The target is an oligoribonuclease NrnB/cAMP/cGMP phosphodiesterase (DHH superfamily) from Cellvibrionaceae, or possibly one domain of it: MNQQMNVQVYGGSIARMEGQVFASLYVGQHVENEAEQNAKGIEIMKVSCDEKVYEDMNASKYPFDAVISVRLKKAGGGKMGQHCVGIQVARPARETSKAS

The starting binder is an antibody Fv: VH: EVQLQESGPSLVKPSQTLSLTCSVTGDSGIINFWSWIRKFPGNKLEYMGYINDDDDISYHPSLKSRISITRDTSKNQYYLQLNSVTTEDTATYYCARDLGKYWGQGTSVTVSS VL: DIVLTQSPATLSVTPGDSVSLSCRASQSVSNYLHWYQQKSHESPRLLIKYATQSLSGIPSRFSGSGSGTDFTLSINSVETEDFGMYFCQQINKAPATFGGGTKLEIK

The two are predicted to dock like this:
């Protein structure tokens, strides 16, 4: 079952090695209740992703806002992590064509 | 800038375990992979394996029964263990980052009685 | 294992010459091939990734071409600091393998 997350995307990385593809996003979310969490600003995290998600990033500016779809996956050390399977980039507002 | 430094023994006896440490310093970048590569006498390079940020691991099949690559992110250190060494494991050992974009200086290891 | 055969084993040139170094794979590696330089008493340096892609900080006189099984590293107008060993590496299939190298030396 996938979860949706609102994030700022700061970038991504991709590596191809021995017939496998390893892609990741670098995303941020504003810290809620900064005093309670002993943190300020934006919490940054690396989220592994499908190659298609990396390739679907076509932004001219970083960071940008997006909604990502994540699922749970097994991570190292027997822990559970998140894996991004989809991304919907927030589109900048666009003017319709104008009569001159 | 990113710097890598290998450390460990320069002489190991046959049948013992070779243990090496790669210490990483400098600017952190977008870095997903840490690798170990060795260069035998005669300029033959062998890719031994890697570990990434998600603890995905790949080992060279000929080494799989006796190699271990691990990491300690709190110390920014990466480790190679190679069990049951023979004289054929004599080589210069390199750690590398980002699948070969950054290399350590290398450490020469001799396996001899 | 995929075998990478580099030729020639040694290439003697005068600074200013343009040269090409060959790497031939025993089976297709698509574009998953890297080129490295290793000078005496130094660590390898990545020159070209994925057969053709340049890297920041690498002189533009280095370029790569090819795909599949036949790959070439070209050096346009060799400079004195270019002498040393050159290795190709395939990363298409496990285990990743290196070629035997080409020594570029002053004539």

The site is mostly strand, running from target S13 to Y26 through a turn at E18 and G19, with K46, S48 and the K73 to G77 stretch alongside. Antibody residues are labelled heavy or light and numbered sequentially along each chain; unlabelled residues are the target's. Nothing here is measured: the structures are predictions, and each verdict on binding reflects a computed assessment of the interface. Every mutant is built on the best design so far, the template, and compared with it.

Light Y32F removes the hydroxyl from a ring lying against target R16. The mutation is predicted to be tolerated, without gain, and the template stays. Phenylalanine keeps the contact, so the hydroxyl seems dispensable, although light Y50 loses its hydrogen bond to the R16 backbone.

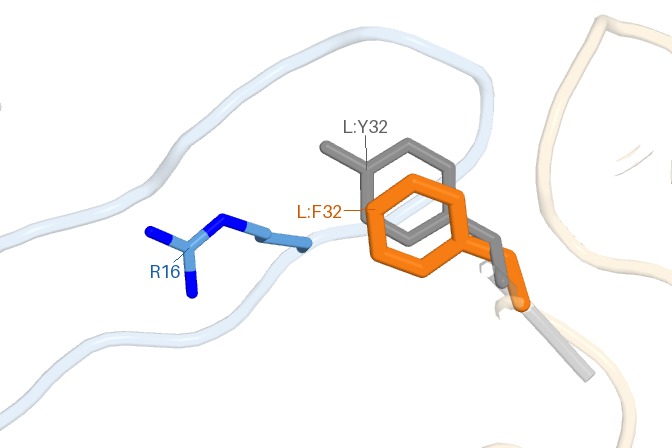
Light Y32F beside target R16, with the old side chain gray, the new one orange and the target blue. Dashes in these pictures mark polar contacts in a single prediction; only those that persist from model to model count as bonds in the text.

Heavy N32Q/L99E changes an asparagine that grazes Y26 and K46 and a leucine resting on A15 and M17. This mutant outperforms the template in silico and replaces it. Heavy Q32 hydrogen-bonds to S24 and to the side chain and backbone of S13, and fits against A15, F22 and A23, while heavy E99 hardly reaches the target. Glutamine's extra methylene plausibly brings the amide within reach of the serines, though neither mutation is tested alone.

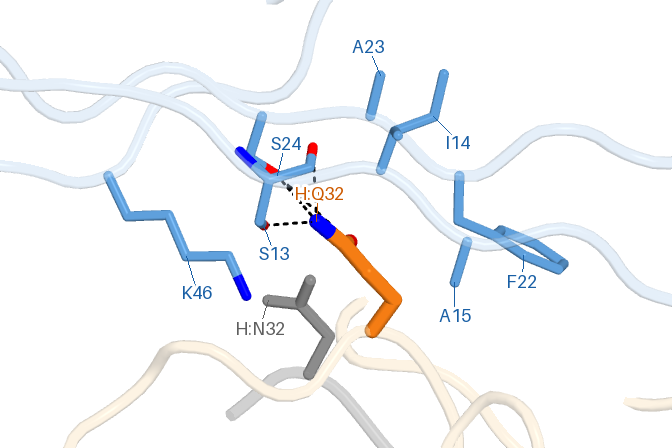
Heavy N32Q among target S13, I14, A15, F22, A23, S24 and K46.

In heavy I30F/D54E, the isoleucine only brushes S13 and Y26, while the aspartate has a salt bridge to K73 and a backbone hydrogen bond to G76. The calculation favors the pair, and both are carried forward. Heavy F30 covers G12, S13 and Y26; heavy E54 keeps the salt bridge and trades the G76 bond for one to S48. The broader ring, the longer acid or both could be responsible.

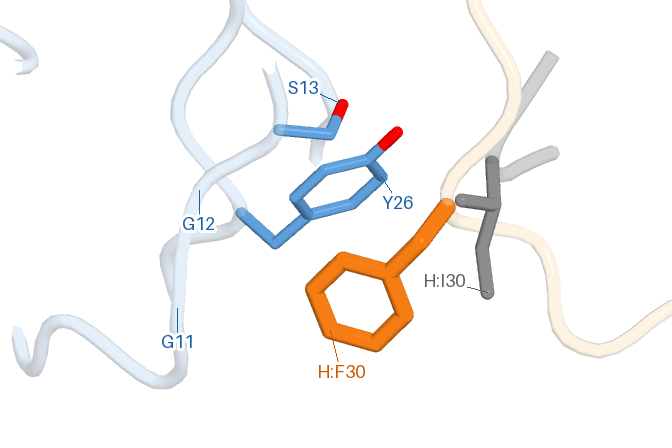
Heavy I30F with target G11, G12, S13 and Y26.

Light A94R puts a positive charge where alanine touches E18. Predicted binding is about the same, so alanine stays. The arginine lies against E18 without forming a salt bridge, which may be why it adds nothing.

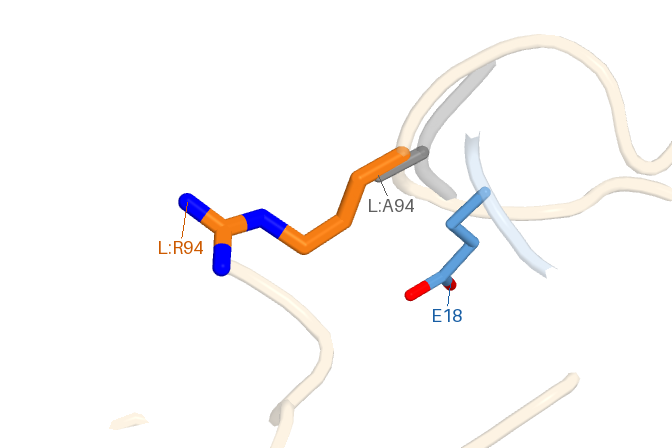
Light A94R next to target E18.

Heavy I31G strips the side chain from a residue whose backbone hydrogen-bonds to K46. It is predicted to be advantageous and joins the template. That bond persists, and new ones link the heavy G29 backbone to K46, the heavy F30 backbone to S13, and heavy D55 to the G77 backbone, though heavy F30 leaves G12. Glycine probably lets the loop settle more comfortably against the strands.

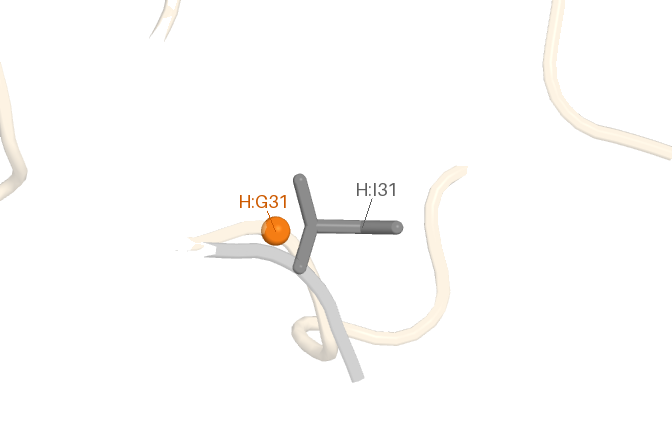
Heavy I31G, with no target residue near enough to draw.

Heavy F30G with light A94S alters the ring on S13 and Y26 and the alanine on E18. The calculation is indifferent, and neither is kept. Serine maintains the E18 contact, whereas glycine loses the close packing and the S13 backbone bond. The contacts do not explain why this costs so little.

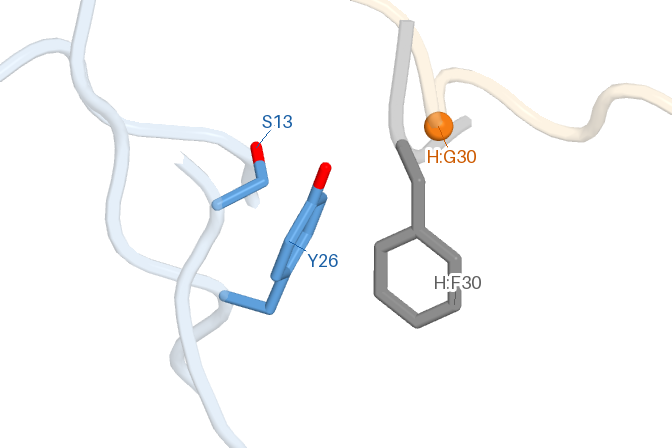
Heavy F30G with target S13 and Y26.

Heavy Q32D with light A96V replaces the glutamine bridging S13 and S24 and an alanine that touches E18 and bonds to it through the backbone. The pair is predicted to be severely damaging and is dropped. Heavy D32 forms a salt bridge to K46 but leaves the serines, neighbouring backbone bonds break, and light V96 loses its hydrogen bond. Both sites may contribute.

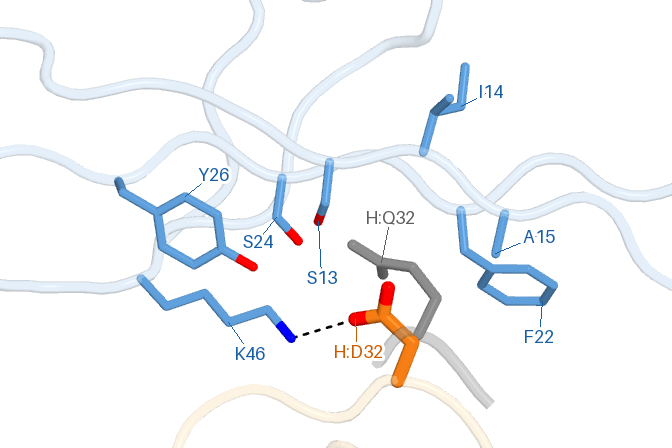
Heavy Q32D among target S13, I14, A15, F22, S24, Y26 and K46.

Heavy G29K with light Y50H changes a glycine whose backbone bonds to Y26 and K46, and a tyrosine against R16. The mutant comes out level in silico, leaving the template unchanged. Lysine preserves the backbone bonds. Histidine largely withdraws from R16, but heavy E99 now engages that residue, perhaps compensating.

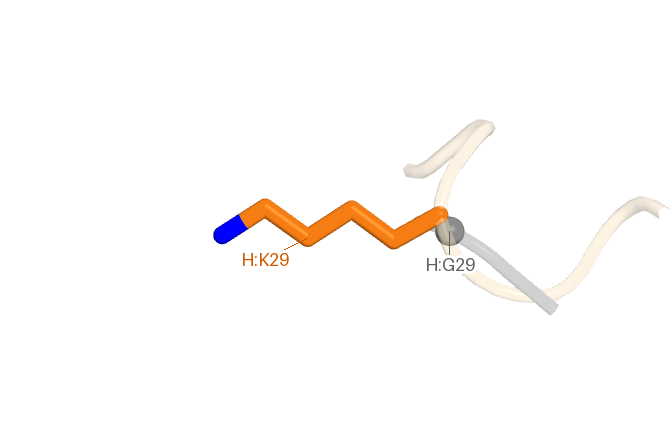
Heavy G29K, with no target residue close enough to show.

Heavy Q32R/E54M exchanges the serine-bridging glutamine and the glutamate that holds S48 and K73. It is disfavored by the calculation and set aside. Arginine still reaches both serines but brings positive charge close to K46, while methionine contacts S48 and A75 and forfeits the K73 salt bridge. Either change could suit this lysine-bearing surface poorly.

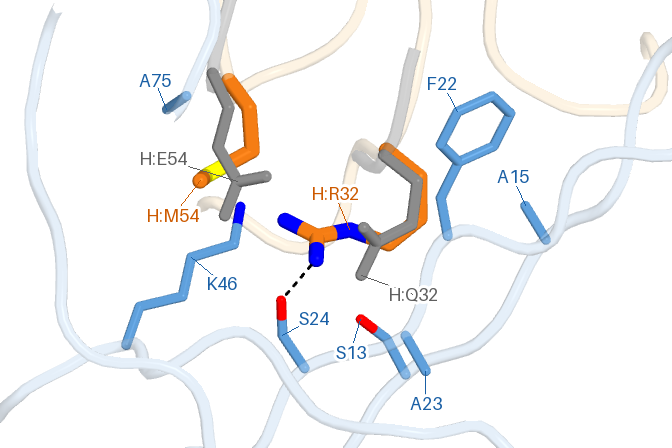
Heavy Q32R/E54M with target S13, A15, F22, A23, S24, K46 and A75.

Heavy Q32W with light I91Y puts aromatics in place of that same glutamine and of an isoleucine that touches R16 and M17 and pairs its backbone with E18 and G19. This mutant underperforms badly in silico and is discarded. No reliable pose emerges, so there are no contacts to interpret, and excess bulk is only a guess.

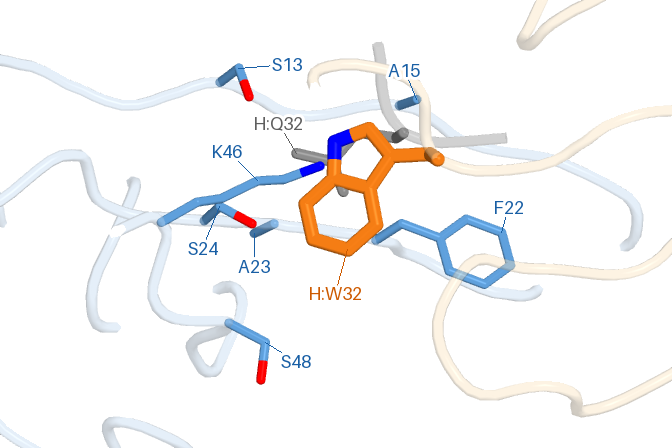
Heavy Q32W with target S13, A15, F22, A23, S24, K46 and S48.

Light I91Y alone replaces the isoleucine at the target's turn. It is predicted to be damaging, though less so than the pair, and isoleucine stays. Tyrosine retains R16, M17 and the E18 bond, but the G19 bond disappears and light Y50 comes off R16. The ring may be too large for close backbone pairing here.

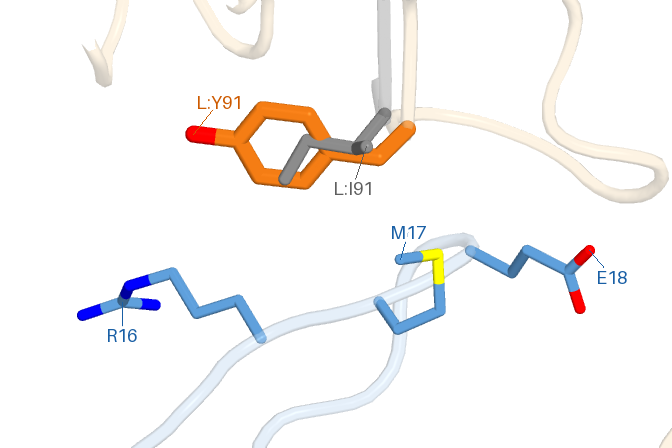
Light I91Y beside target R16, M17 and E18.

Heavy G29V/D56Y enlarges the glycine bonded to Y26 and K46 and an aspartate at the edge of F22. The pair is tolerated in the calculation but not adopted. Valine keeps the backbone bonds and leans on Y26, and tyrosine meets Q20 and F22. Extra contact at these spots apparently buys little.

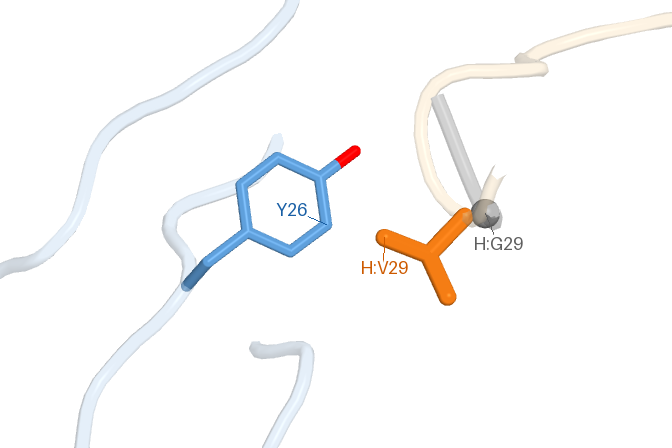
Heavy G29V next to target Y26.

In heavy F33I/D55T, the phenylalanine spans A15, R16, M17 and F22, and the aspartate touches G76 and bonds to the G77 backbone. The calculation disfavors this mutant, so both originals remain. Isoleucine reaches the same partners, while threonine loses the hydrogen bond and only skims the target. The cause could be that lost bond, poorer filling of the hydrophobic patch, or both.

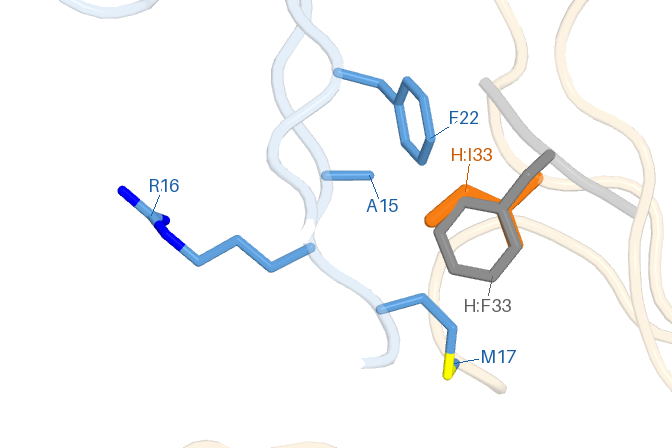
Heavy F33I against target A15, R16, M17 and F22.

Heavy Q32W with light P95K changes the glutamine at S13 and S24 and a proline in marginal contact with E18. It is strongly disfavored in silico, and the template holds. Lysine remains marginal. Tryptophan makes broad contact and bonds to S13, but the S24 hydrogen bond goes, as do backbone bonds from heavy G29 to Y26 and heavy F30 to S13. The indole probably displaces the loop, although losing the proline may also matter.

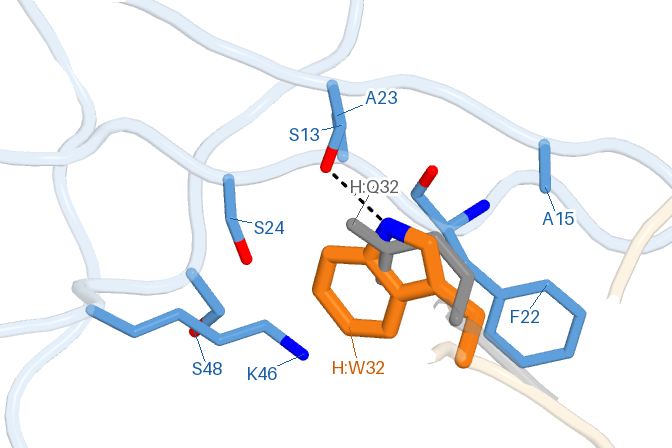
Heavy Q32W amid target S13, A15, F22, A23, S24, K46 and S48.

Heavy Q32D alone shortens and charges the residue that bonds to the serines and lies over I14, A15, F22 and A23. It underperforms in silico, less severely than with light A96V, and is not kept. Aspartate bonds to both serines and gains a K46 salt bridge, yet of the packing only F22 survives, and the loop's backbone bonds are lost or rearranged. Charge pairing seems a poor substitute for glutamine's fit.

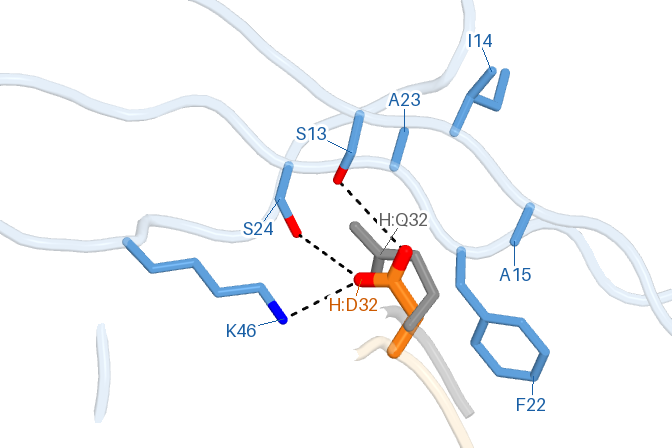
Heavy Q32D with target S13, I14, A15, F22, A23, S24 and K46.

Heavy F30M swaps the ring on S13 and Y26 for a flexible chain. It is predicted to be neutral, and phenylalanine stays. Methionine keeps the Y26 contact and the backbone bond to S13; together with the glycine result, this suggests a permissive position.

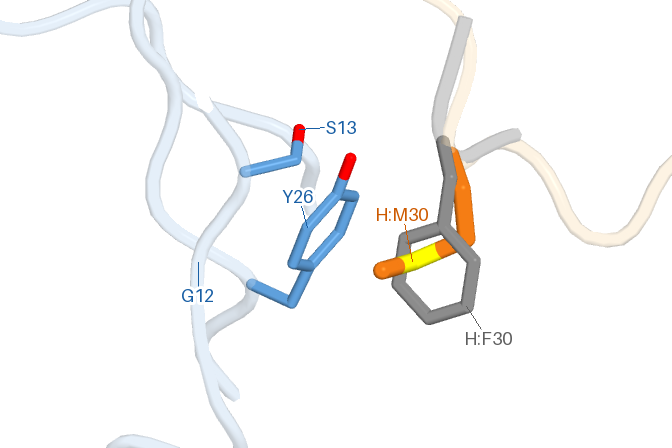
Heavy F30M with target G12, S13 and Y26.

The best design overall carries heavy I30F/I31G/N32Q/D54E/L99E and an unchanged light chain. It far outperforms the start in silico, with moderate confidence in the modelled interface: VH: EVQLQESGPSLVKPSQTLSLTCSVTGDSGFGQFWSWIRKFPGNKLEYMGYINDEDDISYHPSLKSRISITRDTSKNQYYLQLNSVTTEDTATYYCARDEGKYWGQGTSVTVSS VL: DIVLTQSPATLSVTPGDSVSLSCRASQSVSNYLHWYQQKSHESPRLLIKYATQSLSGIPSRFSGSGSGTDFTLSINSVETEDFGMYFCQQINKAPATFGGGTKLEIK

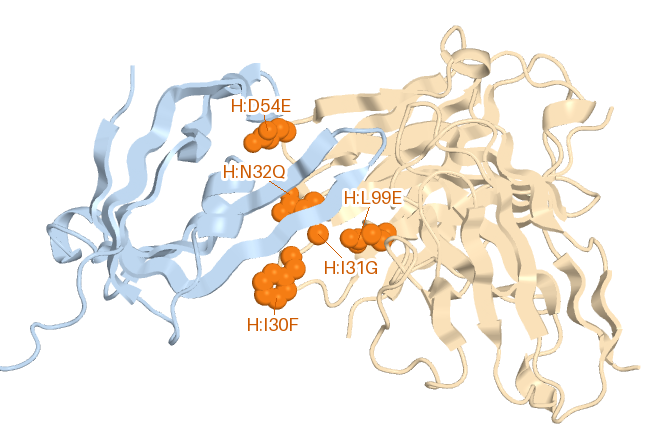
The final complex, with the target pale blue, the binder pale orange and side chains that differ from the start as orange spheres.

Against this target, the predictions favor a first heavy-chain loop whose backbone bonds to S13, Y26 and K46, with glycine at heavy 31 and glutamine at heavy 32, where a neutral amide reaches S13 and S24. They also favor keeping an aromatic at heavy 33 over A15, M17 and F22, and acids at heavy 53 to 55 facing K46, K73 and the G77 backbone, though this rests on paired mutations and, for heavy 53, on contacts alone. At the E18 and G19 turn, the modelled grip relies largely on light-chain backbone bonds, with isoleucine preferred at light 91 and alanine the safer choice at light 96.

Heavy 29, 30 and 56 and light 32, 50 and 94 appear tolerant of the substitutions tried. The calculations argue against aspartate at heavy 32 and tyrosine at light 91, and probably against arginine or tryptophan at heavy 32: new charge or bulk goes unrewarded there when it comes at the cost of backbone hydrogen bonds.